User: The target is ribonuclease VapC20 from Clostridia: MKKLFVDTSAWVAVVNRRDQYHTIAAPFYKKALKEYGQLLTTNLVAAETYVLLRLDSGLDVALGWWEKISASLKIQVVYIDSDITTEAVKLLRKFDDQTFSLTDAVSFKVMERGGIEEAFAFDVHFKVAGFTMLP

The starting minibinder is: SHEALQTVAVYSNAYSFRLDRALGNPDTTAEQRYKILRGFRDAADAAAARWGEDAVRDMVREIAEWQRILDAQ

Co-folded model of the target and the binder:
Amino acid sequence: MKKLFVDTSAWVAVVNRRDQYHTIAAPFYKKALKEYGQLLTTNLVAAETYVLLRLDSGLDVALGWWEKISASLKIQVVYIDSDITTEAVKLLRKFDDQTFSLTDAVSFKVMERGGIEEAFAFDVHFKVAGFTMLP
Amino acid sequence: SHEALQTVAVYSNAYSFRLDRALGNPDTTAEQRYKILRGFRDAADAAAARWGEDAVRDMVREIAEWQRILDAQ
Repeated sequence: MKKLFVDTSAWVAVVNRRDQYHTIAAPFYKKALKEYGQLLTTNLVAAETYVLLRLDSGLDVALGWWEKISASLKIQVVYIDSDITTEAVKLLRKFDDQTFSLTDAVSFKVMERGGIEEAFAFDVHFKVAGFTMLP
Repeated sequence: SHEALQTVAVYSNAYSFRLDRALGNPDTTAEQRYKILRGFRDAADAAAARWGEDAVRDMVREIAEWQRILDAQ
């Protein structure tokens, strides 16, 4: 079964009903949980998502989300070590004409190492980096 | 440090995401946009107090760019 990478922009769109992409993201997420063997994210994506949810929706929403993804057997949070961070920084230096964040670069390295071609994301940087953006 | 790099990146991305969304939303007031930017400055100040000014150099540069963007609206 396929793997799907989930970006900050997608997590926020799923959880925050006021997000401009919510009506697209929420049904896609439910479908992806059934159709993919594994959904992957990183601890950096998770931390960003938590901060955004905390600022926009409050502590209960942010912690509720974290507890839900942590309890899921389908969702893997990849914890980033210094080796992946070093490689991500090299990628940022190589593509200095792009506005990739460190989190983006780490996500791209995780996807590359895992052979993951598809990202649930609304951030065009995933398409720029050569990945397939879904939905 | 590794911790400083990750924390600065997380907060920079979170606030940039909020500012980008606010700028694209016609219902968001200028006052609301500048409130987000003040939050970004506060996060940079807290990180600088913890890890020093060098740790937040990119963050401060990004805040200055957002200031210019908002002022041009």

Model: The structures and binding effects discussed here are computed estimates, which only experiments could confirm.

User: Tell me if Q6V/Y15A/R21V in the binder compromises binding.

Model: Yes, predicted binding is severely compromised. In the starting binder, Gln6 touches target Leu44, Tyr15 touches target Leu55, and Arg21 forms a salt bridge with target Asp19 while resting against target Tyr21. The variant has no reliable placement, so no single change can be blamed.

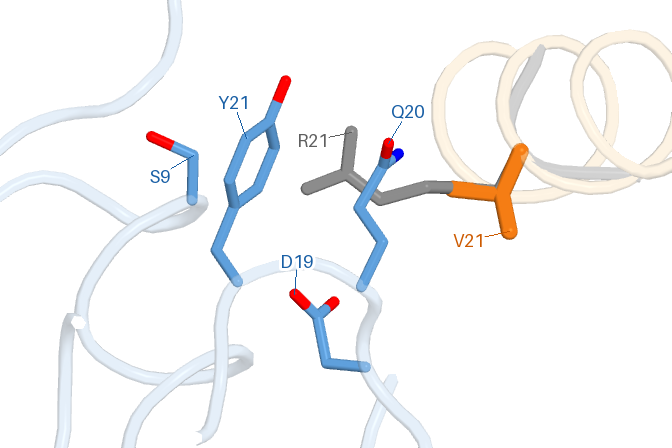
R21V overlaid on the starting pose, with the old side chain gray, the new one orange, and target Ser9, Asp19, Gln20 and Tyr21 blue. Throughout, dashed lines are the polar contacts of just the one model drawn; the description keeps to bonds found in a majority of the models.

User: Would you expect Q6I/N13T to destabilise the complex?

Model: Yes, I expect it to. Binder Asn13 hydrogen-bonds to target Glu48, Ser101 and Thr103. Threonine may be too short to reach them, though the variant's position is uncertain and binder Gln6 changes too.

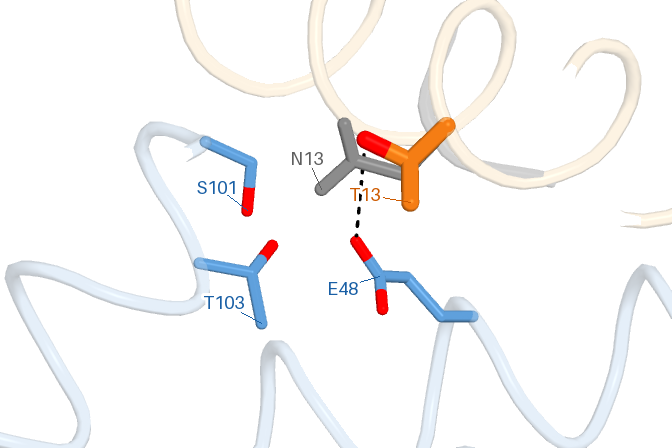
N13T with target Glu48, Ser101 and Thr103.

User: State whether Y15F/R21M is favourable or unfavourable for binding.

Model: Strongly unfavourable in the prediction, with no dependable pose. Phenylalanine keeps the ring that meets target Leu55, whereas methionine has no charge to offer target Asp19, making the salt bridge the likelier loss.

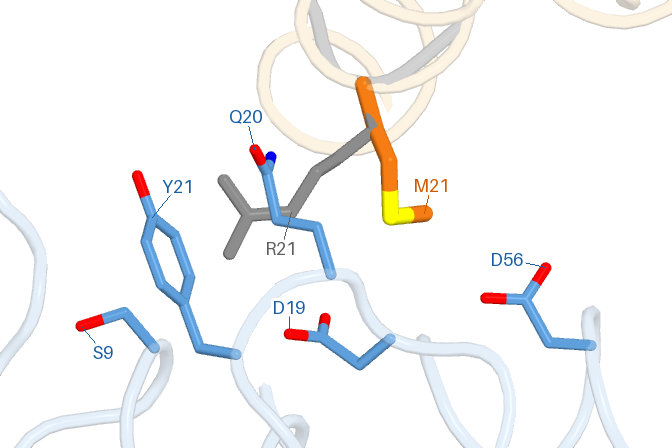
R21M overlaid on the starting pose, near target Asp19, Tyr21 and Asp56.

User: How would you characterise the impact of V10N/R21F on the bound state?

Model: The modelled bound state is greatly destabilised and poorly defined. Binder Val10 sits against target Ala47 and Glu48, where polar asparagine may fit badly. Phenylalanine also removes the charge facing target Asp19.

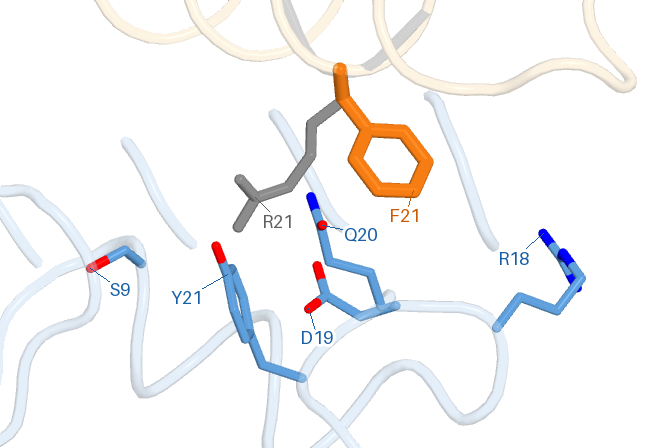
R21F overlaid on the starting pose, near target Arg18, Asp19 and Tyr21.

User: Would R18I/R21W make the binder better?

Model: Probably not; it is predicted to be much worse and cannot be placed reliably. Binder Arg18 lies along target Leu52 and Leu55 and pairs with target Asp56. With both arginines gone, the salt bridges to target Asp56 and Asp19 cannot form, a plausible cause.

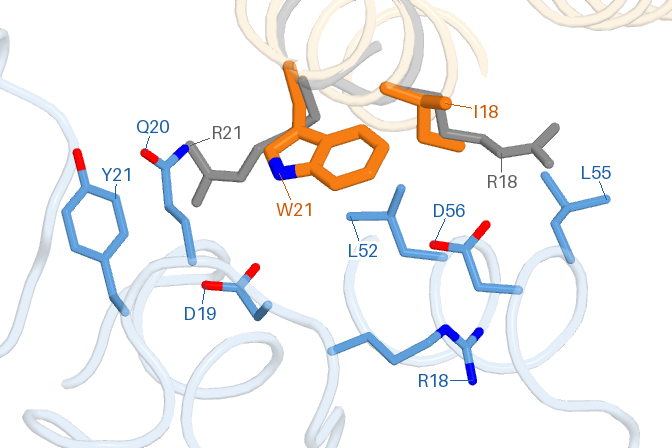
R18I/R21W overlaid on the starting pose, near target Asp19, Tyr21, Leu52, Leu55 and Asp56.

User: Is Q6N/A9F likely to strengthen binding?

Model: No, predicted binding is far weaker. Binder Ala9 sits against target Leu102, where phenylalanine may be too bulky, and shortening binder Gln6 may cost its contact with target Leu44. No trustworthy structure supports either explanation.

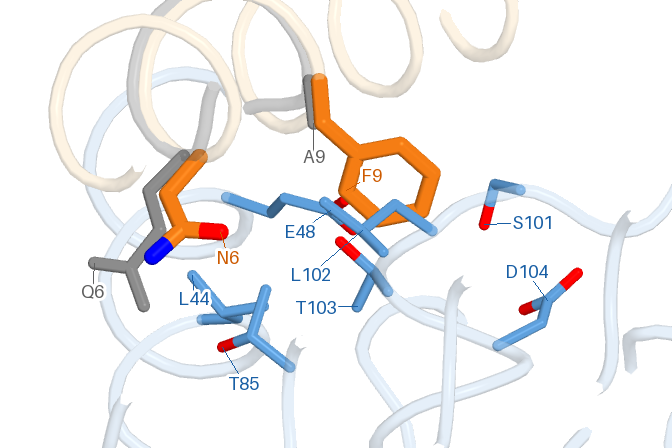
Q6N/A9F overlaid on the starting pose, near target Leu44, Leu102 and Thr103.

User: Tell me if A14K compromises binding.

Model: Yes, computed binding suffers badly, and no clear arrangement emerges. Binder Ala14 nestles against target Val51 and Leu52, a hydrophobic patch that probably cannot accommodate a long, charged side chain.

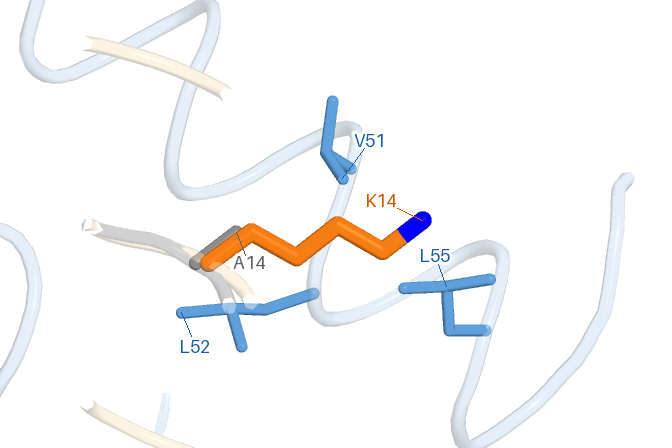
A14K overlaid on the starting pose, near target Val51, Leu52 and Leu55.

User: Would you expect Y11V to destabilise the complex?

Model: Yes, the complex is predicted to be less stable, and its geometry becomes uncertain. Binder Tyr11 leans on target Val51, which the shorter valine may fail to cover.

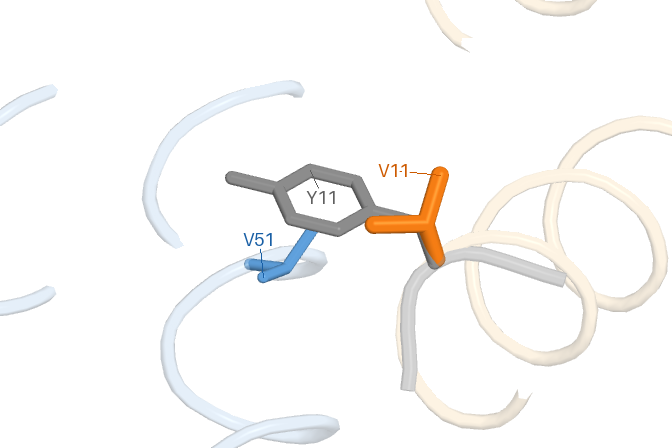
Y11V with target Val51.

User: State whether W66F is favourable or unfavourable for binding.

Model: Neither; the prediction looks neutral. Position 66 lies in the binder's third helix, where neither ring makes a lasting target contact.

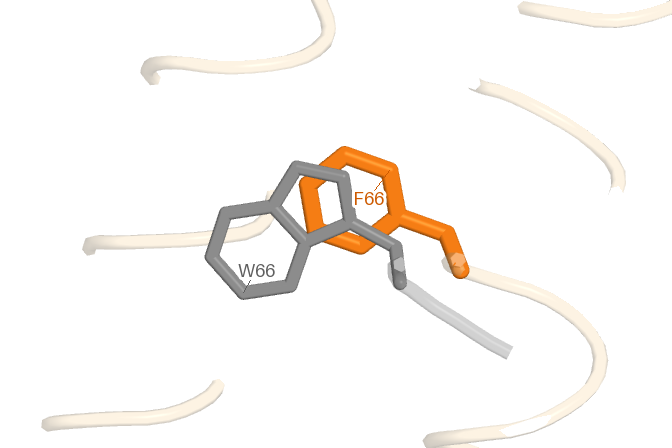
W66F, with no target residue close enough to show.

User: How would you characterise the impact of F17I on the bound state?

Model: Its computed stability is about the same. Binder Phe17 touches target Ser9, Val12 and Leu52, and isoleucine keeps only Leu52. Binder Asn13 also loses its hydrogen bonds to target Ser101 and Thr103, and binder Arg21 leaves target Tyr21. The contacts don't explain why this costs so little.

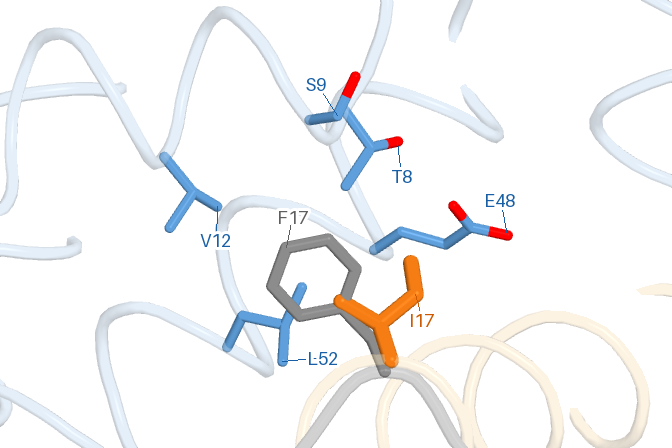
F17I with target Ser9, Val12 and Leu52.

User: Would L5Q/R18S make the binder better?

Model: Probably not; it is predicted to be far worse, with no convincing pose. Glutamine brings a polar group to where binder Leu5 meets target Leu102, and serine cannot form a salt bridge with target Asp56. Either could matter.

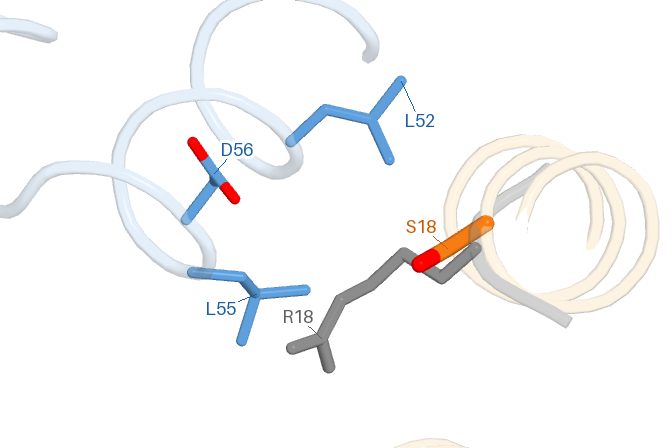
R18S with target Leu52, Leu55 and Asp56.

User: Is H2R/T28S/E65Q likely to strengthen binding?

Model: No, it weakens predicted binding and leaves the placement in doubt. Binder His2 touches target Asp81 and Ser82 and hydrogen-bonds to target Thr85. Binder Thr28, in a loop, and Glu65, in the third helix, lack persistent target contacts, so H2R is the main suspect, though unproven.

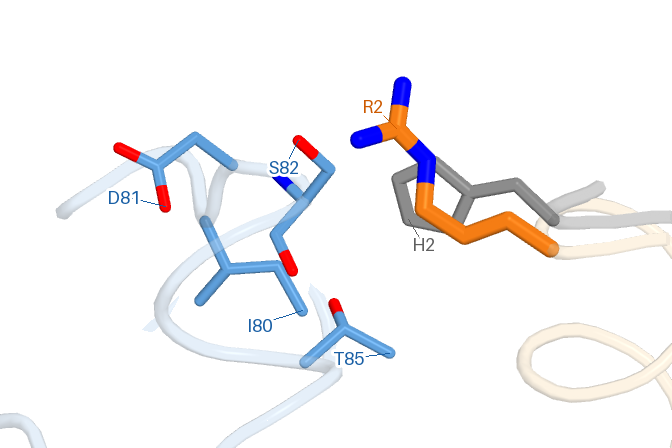
H2R with target Ile80, Asp81, Ser82 and Thr85.

User: Tell me if L5S/V10A compromises binding.

Model: Yes, modelled binding drops sharply, and the pose is unresolved. Both side chains shrink, probably giving up packing against target Leu102 at position 5 and target Ala47 and Glu48 at position 10.

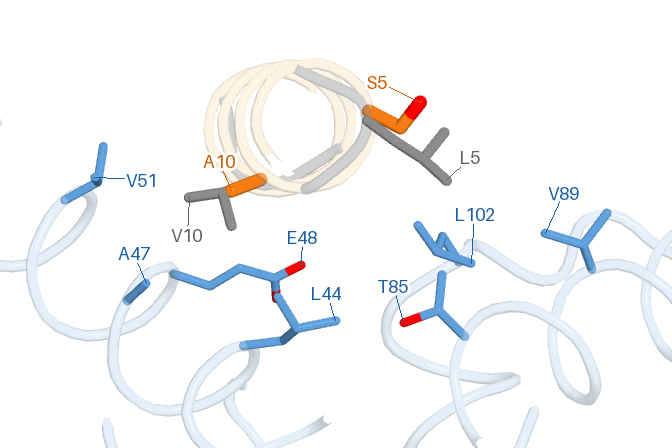
L5S/V10A overlaid on the starting pose, near target Ala47, Glu48 and Leu102.

User: Would you expect A14V to destabilise the complex?

Model: No, the complex is predicted to be much more stable. Valine keeps alanine's contacts with target Val51 and Leu52 and also reaches target Glu48. It seems to fill the space better, outweighing the loss of binder Asn13's hydrogen bonds to target Ser101 and Thr103. This variant replaces the starting design as the current lead.

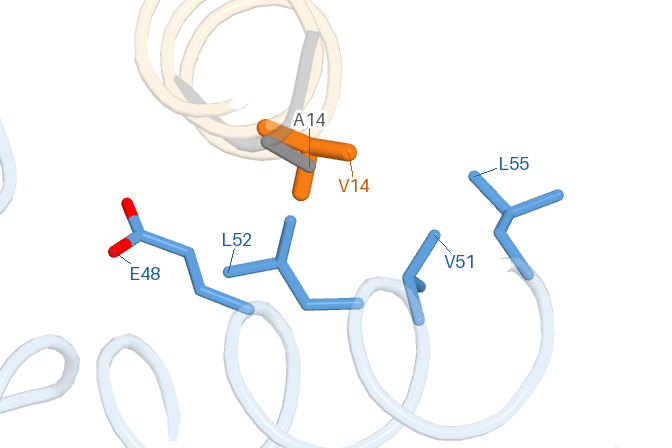
A14V with target Glu48, Val51, Leu52 and Leu55.

User: State whether H2W/L5V/A9R, added to the current lead, is favourable or unfavourable.

Model: Very unfavourable for predicted binding, with no credible placement. In the current lead, His2 touches target Ser82, while Leu5 and Ala9 meet target Leu102. A shorter valine and a large, charged arginine may spoil that hydrophobic contact, and the bulky tryptophan could contribute.

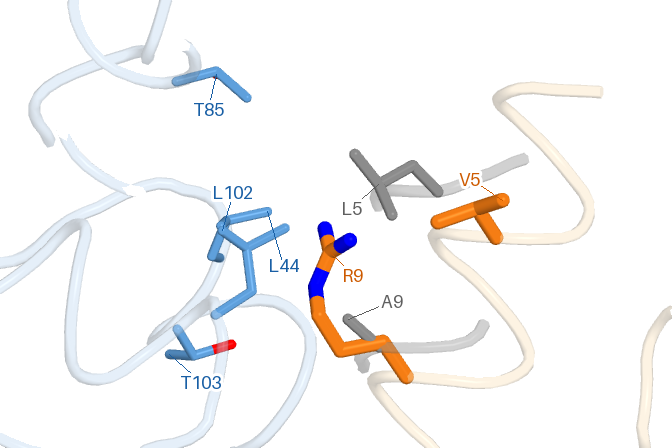
L5V/A9R with target Leu44, Thr85, Leu102 and Thr103.

User: How would you characterise the impact of Y11I on the bound state?

Model: The modelled bound state is destabilised. Isoleucine loses tyrosine's contact with target Val51, and binder Arg18 loses its salt bridge to target Asp56. As with valine, a smaller branched side chain seems unable to replace the ring.

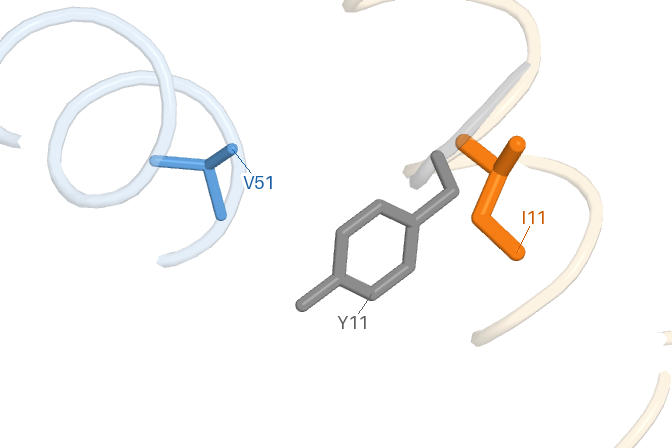
Y11I with target Val51.

User: Would H2Q/F17Y/R18K make the binder better?

Model: Probably not; predicted binding is about unchanged, and the current lead stays. Binder Gln2 trades contact with target Ser82 for packing and a hydrogen bond at target Thr85. Binder Tyr17 keeps target Ser9 and Leu52 but loses Val12. Binder Lys18, also long and positive, preserves arginine's packing and its bridge to target Asp56.

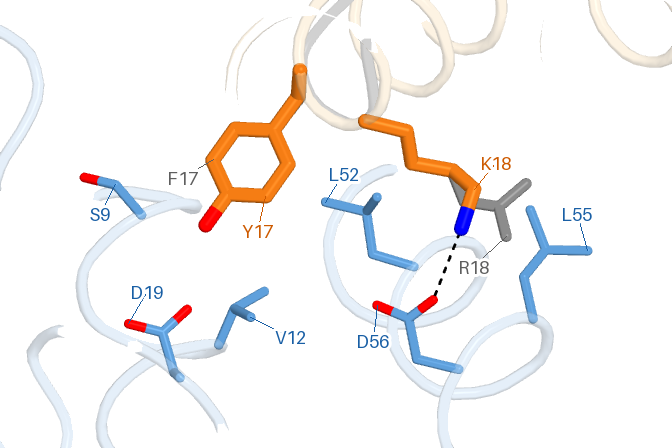
F17Y/R18K with target Ser9, Val12, Leu52, Leu55 and Asp56.

User: Is Q6L/A9S likely to strengthen binding?

Model: Yes, predicted binding improves. Binder Leu6 keeps glutamine's contact with target Leu44 and adds target Ile80, plausibly a better hydrophobic match. Binder Ser9 still fits against target Leu102, and binder Asn13 regains its hydrogen bond to target Ser101. Neither change can be credited alone, and both join the current lead.

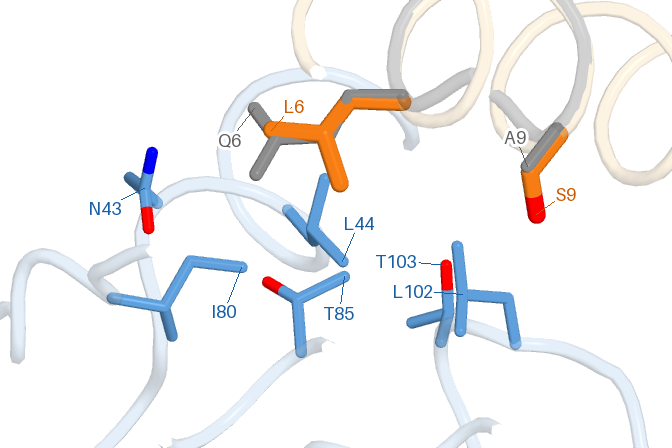
Q6L/A9S with target Leu44, Ile80 and Leu102.

User: Tell me if H2E/S16N/N25D compromises binding.

Model: It doesn't; it strengthens predicted binding, and all three changes are kept. In the current lead, His2 touches target Ser82 and Thr85 and hydrogen-bonds to the latter. Glutamate instead touches and hydrogen-bonds to Ser82. Binder positions 16, in the first helix, and 25, in a loop, have no consistent target contact before or after, so the contacts don't establish the source of the gain.

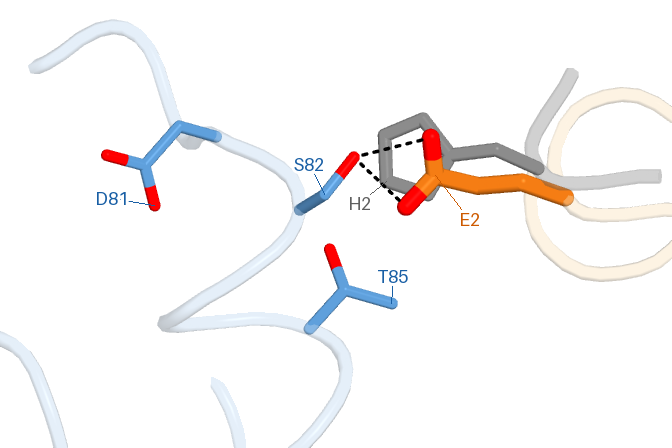
H2E with target Asp81, Ser82 and Thr85.

User: Which design is best overall?

Model: The one carrying H2E/Q6L/A9S/A14V/S16N/N25D, which has a confidently modelled interface and is predicted to bind far better than the start. Its sequence is: SEEALLTVSVYSNVYNFRLDRALGDPDTTAEQRYKILRGFRDAADAAAARWGEDAVRDMVREIAEWQRILDAQ

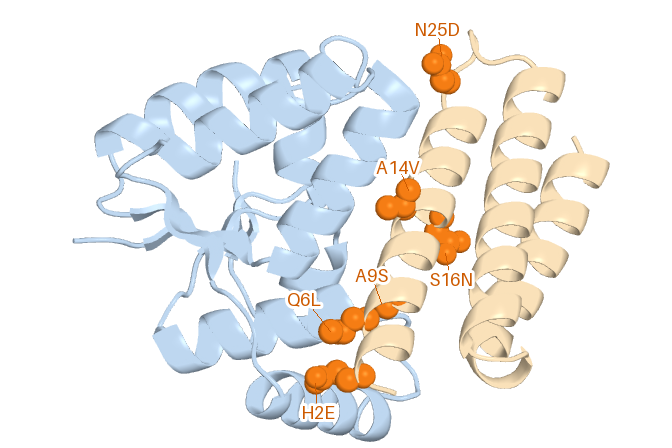
The final complex, with the target pale blue, the binder pale orange and the changed side chains as orange spheres.

User: What does this target want from a binder?

Model: The predictions favour an interface carried by the binder's first helix and built largely on hydrophobic packing. Binder Leu5, Leu6 and Val10 meet target Leu102, Leu44 and Ala47, respectively, while binder Tyr11, Val14, Tyr15 and Phe17 cover the patch formed by target Val51, Leu52 and Leu55. The clearest preferences, from single changes, are valine at 14 and tyrosine over valine or isoleucine at 11. Position 17 is more tolerant.

Polar contacts complete the fit: binder Glu2 with target Ser82, binder Asn13 with target Glu48, Ser101 and Thr103, and long, positive side chains at binder positions 18 and 21 with target Asp56 and Asp19.

The predictions argue against lysine at binder position 14. Less certainly, because the evidence comes from combined changes, they also disfavour bulk at 9, smaller or polar residues at 5 and 10, a shorter side chain at 13, and loss of positive charge at 18 or 21.